Student: The target is a CENP-V/GFA domain-containing protein from Trichomeriaceae: MSSEHPEKITGGCLCGAIRYEILFDEGSAWPPMIGTCQCSMCRKWTGCLFSTDLVVEKTQISPDWDTFESFAQYESSPGTKRAFCSKCGSSLAWFNHDMPKDVIIFVGTIDEQFLMGKVLEGTVKETEHGKHFERGTGYAKKLTDASTAGNLYWQNAIPGVTDHLAGPKFLQHFIDKAPLPETTP

The starting minibinder is: SLKEEIEKLLEEFAKDPDEEIFEELKRLIREYFKGNKEVAEFLVRKLEYMKNSKSRSLYARFIAYVLRAA

A model of the two together, with the target as the first chain:
Amino acid sequence: MSSEHPEKITGGCLCGAIRYEILFDEGSAWPPMIGTCQCSMCRKWTGCLFSTDLVVEKTQISPDWDTFESFAQYESSPGTKRAFCSKCGSSLAWFNHDMPKDVIIFVGTIDEQFLMGKVLEGTVKETEHGKHFERGTGYAKKLTDASTAGNLYWQNAIPGVTDHLAGPKFLQHFIDKAPLPETTP
Amino acid sequence: SLKEEIEKLLEEFAKDPDEEIFEELKRLIREYFKGNKEVAEFLVRKLEYMKNSKSRSLYARFIAYVLRAA
């Protein structure tokens, strides 16, 4: 099942002090490895009811984040470091000691043109509700498809609120020997 | 062991996605996770991605990570 991948995806923090590119070539993972997590640490770290995580190889990331003056890390538990911008506080990513060649980037830090597509030139209209415009095609469907890396800490899923995500569900992590059946429709 | 056999074949498949290795990996993963069909098919999907794309090393590391955790 081959899919066309982007040459690159860009993103960064709110203030722009940290800007990254994720480079894709014929050796890069595509479709992308996407997972979600509903653990309390992910909720507090992102400020969202669940994180949406993109797993890529560190060698895909340019430039090296250590070159940014505002690049900071917080070790939230043994073996887990959470990356953020010290200037604006944006939560960017985290690192897992069990996958030392990889980085887990929060999908919300990806630039809108890659999520929703570029604004199509000539389609911007002022309305009484604000600007309206049309977009080309983005990657949001693939960048949110948790069927590729799964939905973690499903034991914390909130009935009627966060229990509708597609893809395999794990009560905690992959060490759960009896995962829940996949959610239908 | 079955885990060691899967890991060896994963390394070979990541280098050269041979159809015979692909079929054997599917069989072995399904056997290893026979009490957990959802995990087995989840990992088989990663093999399908490896077979049909040039991106193989992250998928292989992910499968190995799940094997180690199990």

Tutor: All structures and outcomes here are computed rather than measured, so real binding may differ.

Student: The first mutant changes the binder's E to Y at position 38 and Y to V at position 49, both in helix 3. E38 only grazes target P179, L180 and P181, while Y49 rests on target P31. Good or bad for predicted binding?

Tutor: Good, so this becomes the reference, the design to beat. Y38 lies against target P168, F170 and L180 and hydrogen bonds to the K169 backbone, while V49 has no lasting contact. An aromatic ring suits that nonpolar patch and probably outweighs the lost P31 contact.

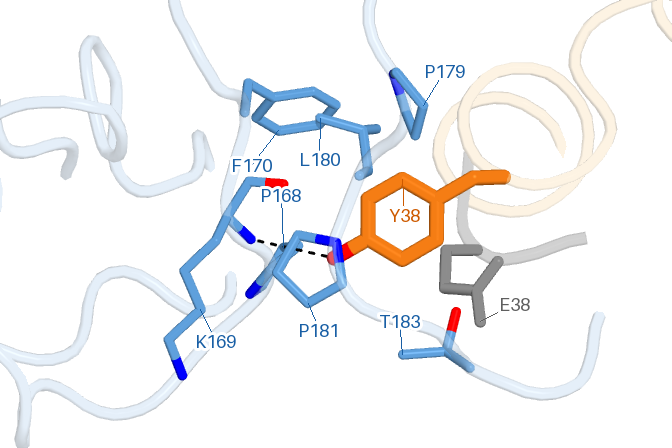
E to Y at position 38 near target P168, K169 and F170, with the old side chain gray, the new one orange and target residues blue. In every panel, a dashed line is a polar contact in that particular model; the text follows the consensus of the predictions, so the two can differ.

Student: Next come V to R at position 49, currently out of contact, and A to Q at position 69, in helix 4, which just brushes target I175. Should I expect these to leave binding intact, or change it?

Tutor: Change it, for the better, by prediction, and both are kept. Q69 settles against target I175, while R49 lightly reaches target P31, S147 and T148. Longer side chains may bridge gaps here, though binder K46 loses a hydrogen bond to the target's S147 backbone.

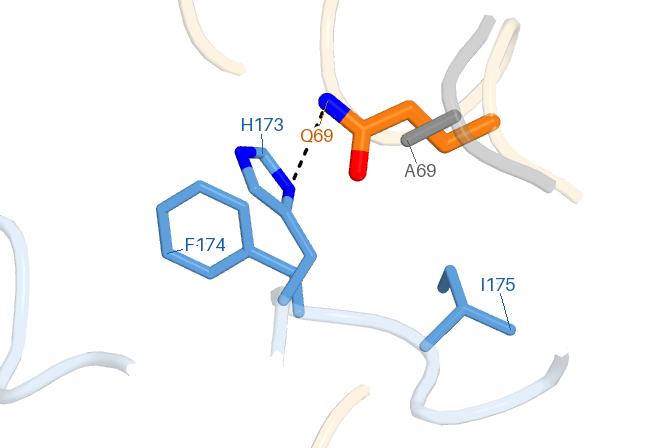
A to Q at position 69, beside target H173, F174 and I175.

Student: Take S to N at position 55, S to G at position 57 and Y to M at position 65. In the loop, S55 bonds to the backbone of target G27 and A29. S57 makes no regular contact, and Y65 touches target N96, D98, M99 and F174. Would these disrupt binding?

Tutor: No, they enhance predicted binding, and all three join the reference. N55 keeps the A29 bond and adds hydrogen bonds to target E57 and Q60, plausibly because its amide can both donate and accept. G57 barely meets the target, and M65 retains the contacts except N96. The credit can't be divided.

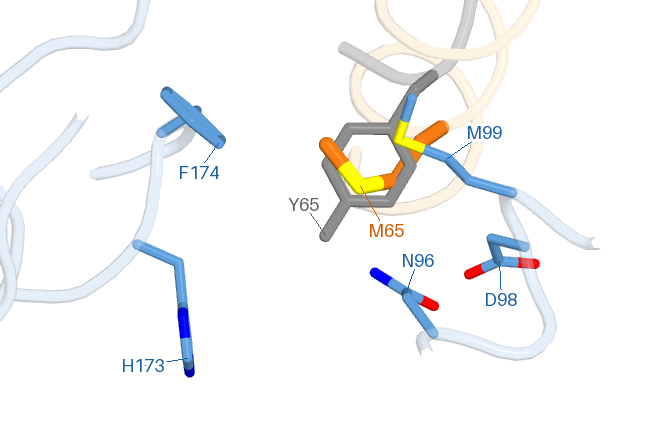
Y to M at position 65, among target N96, D98, M99 and F174.

Student: Now R to L at position 45, R to I at position 49, R to E at position 61 and V to S at position 66. R45 is free of the target, R49 now bonds to the target's P31 backbone, R61 forms salt bridges with target E57 and D102, and V66 touches target F174. Good or bad?

Tutor: Very bad, as modelled: the binder has no reliable placement. E61 would face two acidic residues and S66 would weaken a nonpolar contact, but these are only suspects among four substitutions.

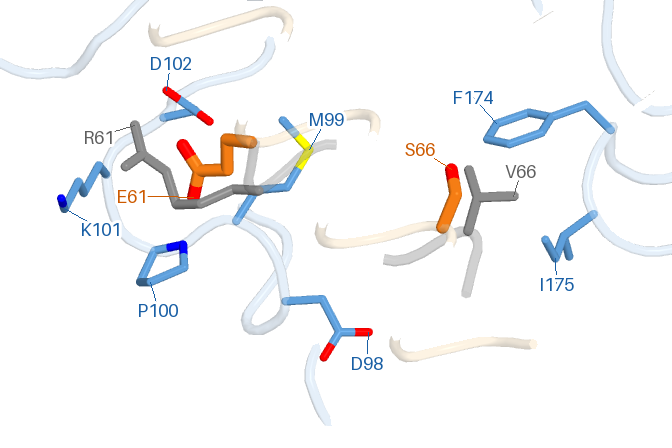
R to E at position 61 and V to S at position 66, near target K101, D102 and F174.

Student: Consider F to Y at position 42, R to I at position 49, N to D at position 55 and Q to M at position 69. F42 nestles among target T148, A149, P168, F170 and F174. The other three hydrogen bond to the target backbone, at P31, A29 and F174 respectively. Is binding left intact or changed?

Tutor: Changed, much for the worse, in the prediction, and no convincing complex emerges. A hydroxyl may fit poorly in the nonpolar site around F42, and D55 would bring negative charge beside target E57.

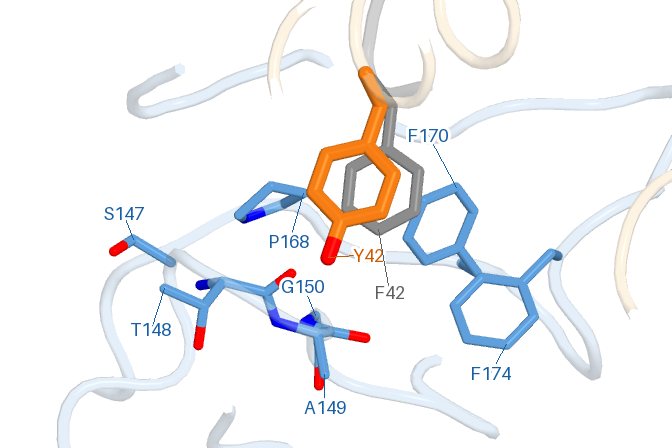
F to Y at position 42, overlaid on the earlier design's pose, with target T148, F170 and F174.

Student: Would F to I at position 42, R to P at position 49 and Q to S at position 69 disrupt binding? They replace that same ring and the residues bonded to target P31 and F174.

Tutor: Yes, predicted binding is severely disrupted, and the binder's position is uncertain. Isoleucine lacks the broad ring, proline tends to break helices, and serine has less reach. Any could contribute.

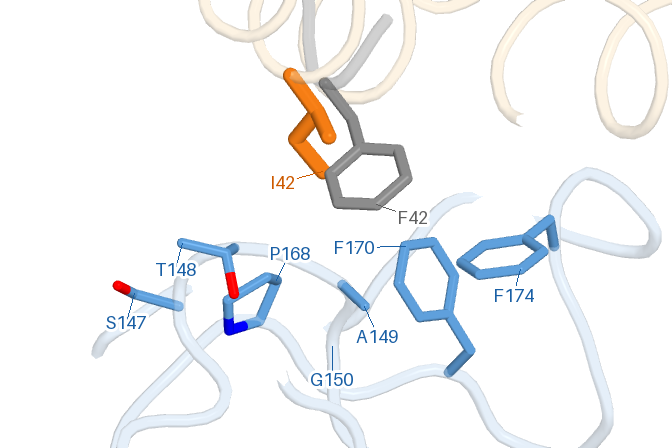
F to I at position 42, beside target A149, P168, F170 and F174.

Student: What about R to K at position 49 and R to A at position 61? R49 leans on target T148 besides bonding to P31, and R61 pairs with target E57 and D102. Good or bad?

Tutor: Bad, by a wide computed margin, with no dependable bound structure. Lysine keeps the charge at position 49, whereas alanine cannot form either salt bridge, so I suspect position 61 more.

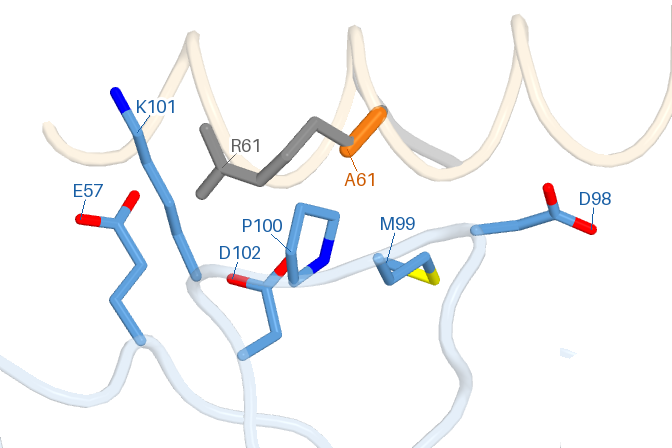
R to A at position 61, superimposed on the earlier design's pose, with target E57 and D102.

Student: Then there are F to M at position 42, in the site lined by target F170 and F174, and R to W at position 68, which has a salt bridge to target D98. Should I expect binding to hold or change?

Tutor: Expect a large change for the worse; the prediction settles on no clear arrangement. Tryptophan cannot replace the charge pair. Every mutant replacing F42 so far fares very poorly, suggesting that its ring matters, although it is never changed alone.

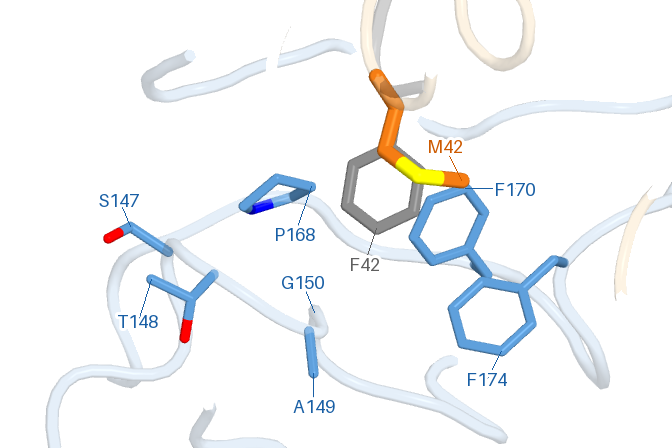
F to M at position 42, placed on the earlier design's pose, among target P168, F170 and F174.

Student: Here are F to V at position 22, K to N at position 46, M to G at position 50 and A to V at position 64. Only K46 engages the target, lying against T148 and bonding to its backbone. Would they disrupt binding?

Tutor: No, modelled binding improves, making this the reference. N46 keeps the T148 bond, and the other three still have no stable target contact. Binder R49 switches its bond from target P31 to the S147 backbone, and binder S53 gains bonds to the backbone of target G27 and A29. The binder may sit slightly differently, but the contacts don't reveal which substitution helps.

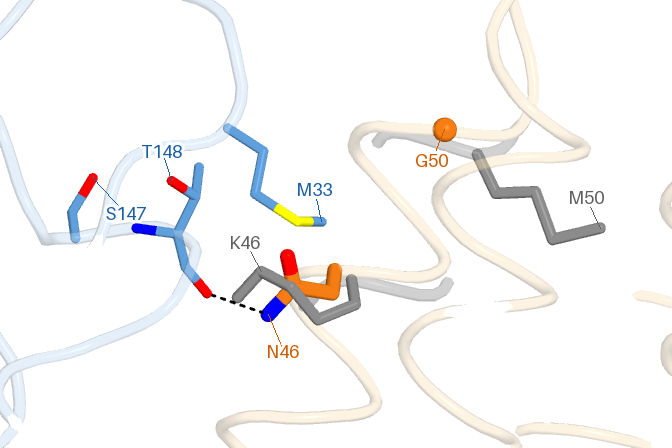
K to N at position 46 and M to G at position 50, near target M33, S147 and T148.

Student: Suppose we take Y to L at position 38, R to T at position 49, S to M at position 53 and K to R at position 54. Y38 covers target P168 and F170, R49 and S53 make those new bonds, and K54 has a salt bridge to target D25. Good or bad?

Tutor: Very bad for predicted binding. R54 preserves the salt bridge, but L38 touches only target P179, T49 loses contact, and M53 rests on target A29 without hydrogen bonding. Losing several backbone bonds together is a likely cause.

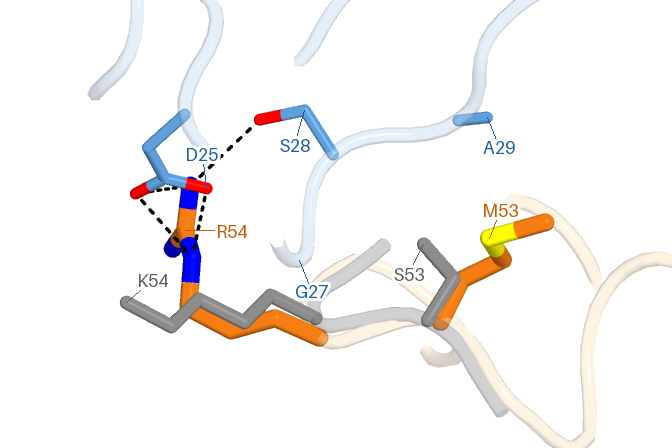
K to R at position 54 and S to M at position 53, beside target D25, G27 and A29.

Student: And S to G at position 53 with F to M at position 62? S53 holds target G27 and A29, while F62, in helix 4, contacts target M33, M99, A149 and F174. Intact or changed?

Tutor: Changed for the worse, as computed. G53 hardly reaches target G27, and M62 keeps only target M33 and F174. Glycine has no hydroxyl to offer, and methionine probably fills the nonpolar space less fully than a ring.

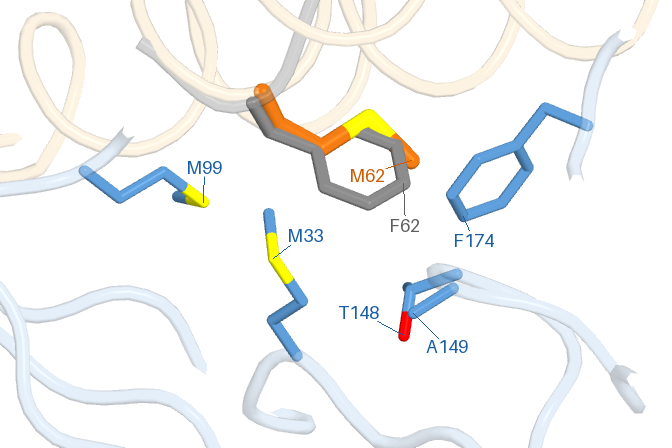
F to M at position 62, among target M33, M99, A149 and F174.

Student: This mutant has Y to D at position 38, S to P at position 53, L to N at position 58 and Q to L at position 69. Y38, S53 and Q69 all bond to the target backbone, and L58 is surrounded by target M33, V55, V56, E57, M99 and D102. Would it disrupt binding?

Tutor: Yes, drastically, according to the prediction, which finds no trustworthy docking. Putting polar residues against nonpolar surfaces at positions 38 and 58 is probably costly, and proline and leucine side chains cannot hydrogen bond.

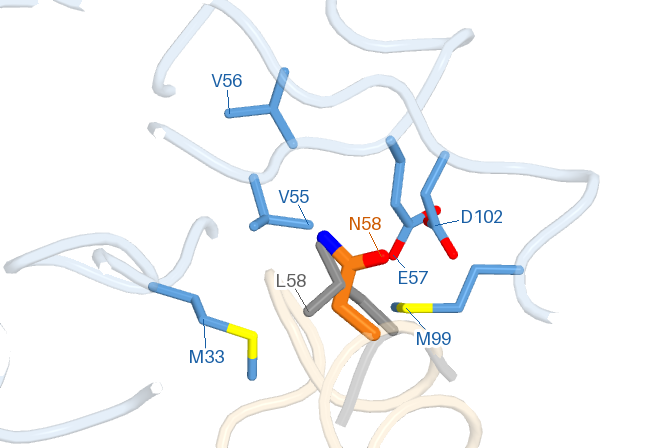
L to N at position 58, laid over the earlier design's pose, with target M33, V55 and M99.

Student: Next are Y to E at position 38, S to T at position 53, N to Q at position 55 and Q to R at position 69. Their current target partners include F170, G27, Q60 and F174, respectively. Good or bad?

Tutor: Bad, with a steep predicted drop. E38 and T53 make no sustained contact. Q55 bonds to the target's W30 backbone in place of A29, E57 and Q60, and R69 bonds to target H173. The loop may need precise side-chain sizes, though losing Y38 confounds that reading.

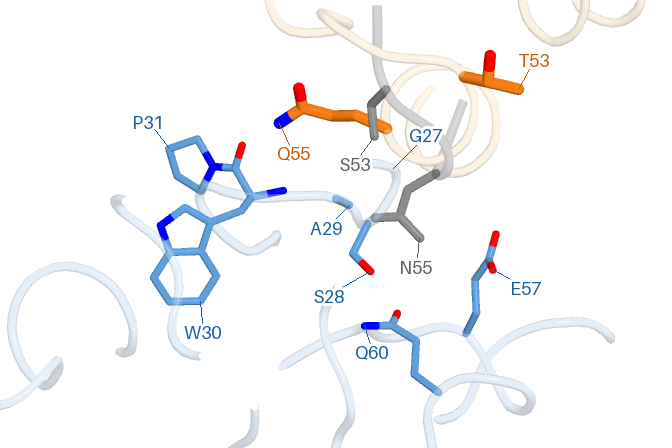
N to Q at position 55 and S to T at position 53, near target G27, A29, W30 and Q60.

Student: Should I expect V to F at position 66 and A to W at position 70 to alter binding? V66 sits against target F174 and I175, and the terminal A70 skims I175.

Tutor: Yes, for the worse, in the model. F66 touches target F170 and F174, and W70 reaches target K177. However, binder F33, Y38 and F42 lose target I175, F170 and F174, respectively. The added bulk seems to displace existing contacts.

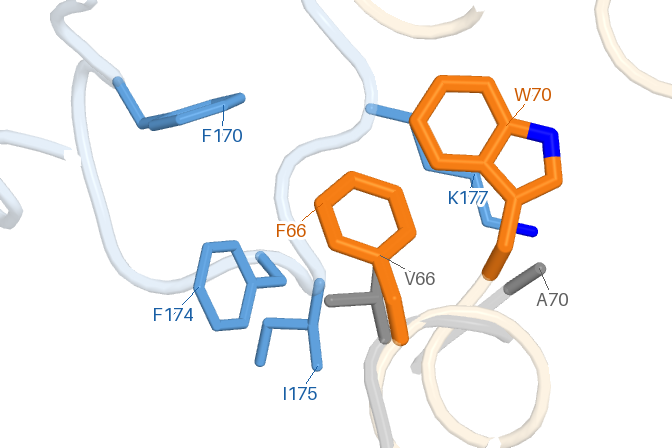
V to F at position 66 and A to W at position 70, with target F170, F174, I175 and K177.

Student: Would Y to E at position 38 and M to Y at position 65, both starting residues, disrupt binding? Y38 bonds to target K169, and M65 lies on target D98, M99 and F174.

Tutor: Yes, predicted binding weakens. Y65 keeps those contacts and adds target N96, but E38 is disengaged, and binder Q69 loses its bond to target F174. The missing ring at position 38 is a plausible cause, so this says little against Y65 alone.

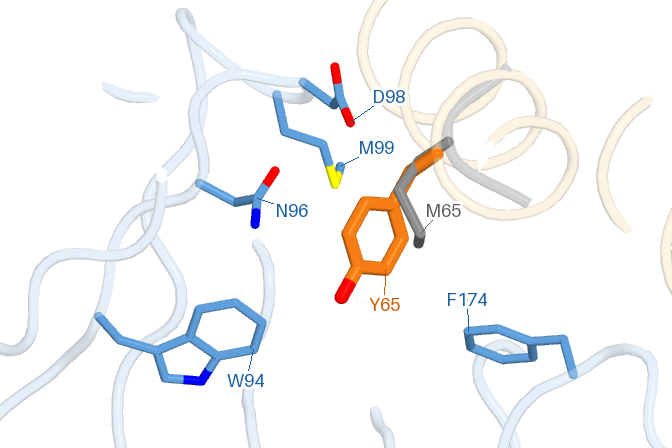
M to Y at position 65, beside target N96, D98, M99 and F174.

Student: Now K to R at position 54 and L to F at position 58. K54 pairs with target D25 and shares a backbone bond with target G27; L58 sits by target M33, V55 and M99. Good or bad?

Tutor: Very bad, by prediction. R54 pairs with target E26 instead, F58 trades target M99 for A29, and binder S53 and N55 lose their bonds to A29. Since R54 keeps D25 in an earlier mutant, the larger F58 may be what shifts the loop.

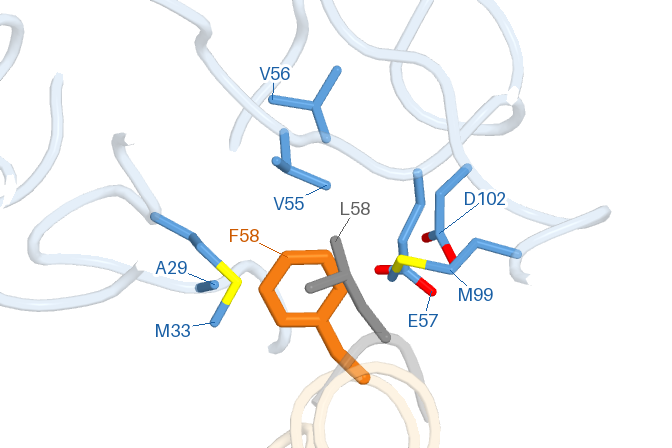
L to F at position 58, among target A29, M33, V55 and M99.

Student: Take F to M at position 33, which touches target I175 from helix 2, and R to Q at position 61, the partner of target E57 and D102. Is binding left intact or changed?

Tutor: Changed for the worse, as modelled. M33 in the binder keeps target I175. Q61 hydrogen bonds to target D102 and the K101 backbone, but both salt bridges are gone. Along with the mutants carrying glutamate and alanine there, this suggests a preference for positive charge.

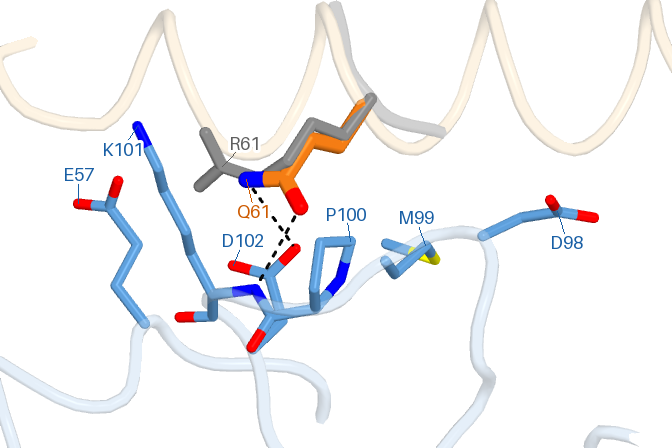
R to Q at position 61, near target E57, K101 and D102.

Student: Which design comes out best, and what does this target want?

Tutor: The best is the reference that introduces V22, N46, G50 and V64 and retains Y38, R49, N55, G57, M65 and Q69. Its interface is confidently modelled, and it is predicted to bind far better than the start: SLKEEIEKLLEEFAKDPDEEIVEELKRLIREYFKGNKYVAEFLVRNLERGKNSKNRGLYARFIVMVLRQA

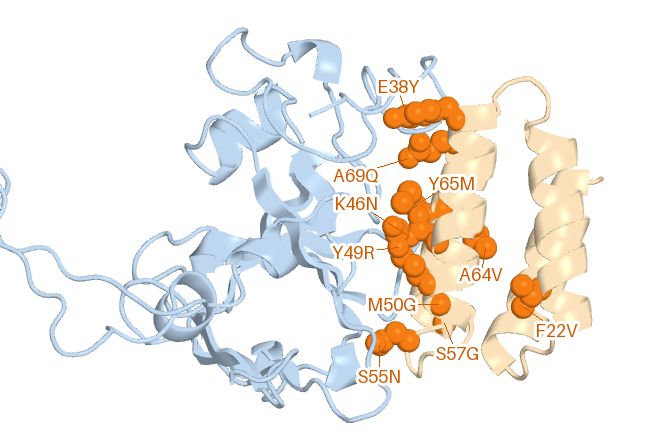
The whole final complex, with the target pale blue, the binder pale orange and side chains that differ from the start as orange spheres.

Tutor: Substitutions always come in groups here, so preferences at single positions are inferences. The predictions favor aromatic binder residues Y38, F42 and F62 over the nonpolar surface that includes target P168, F170 and F174. They favor moderately sized nonpolar residues at L58, M65 and V66, near target M99 and F174.

Around that core, they favor small hydrogen-bonding residues at S53 and N55 for the target's loop at G27 and A29, with N46, R49 and Q69 bonding to the target backbone at T148, S147 and F174. Positive binder residues meet the target's acids: K54 with D25, R61 with E57 and D102, and R68 with D98.

They argue against acidic residues at binder positions 38, 55 and 61, replacing the rings at 42 and 62, extra bulk at 58 and 66, and proline at 49 or 53.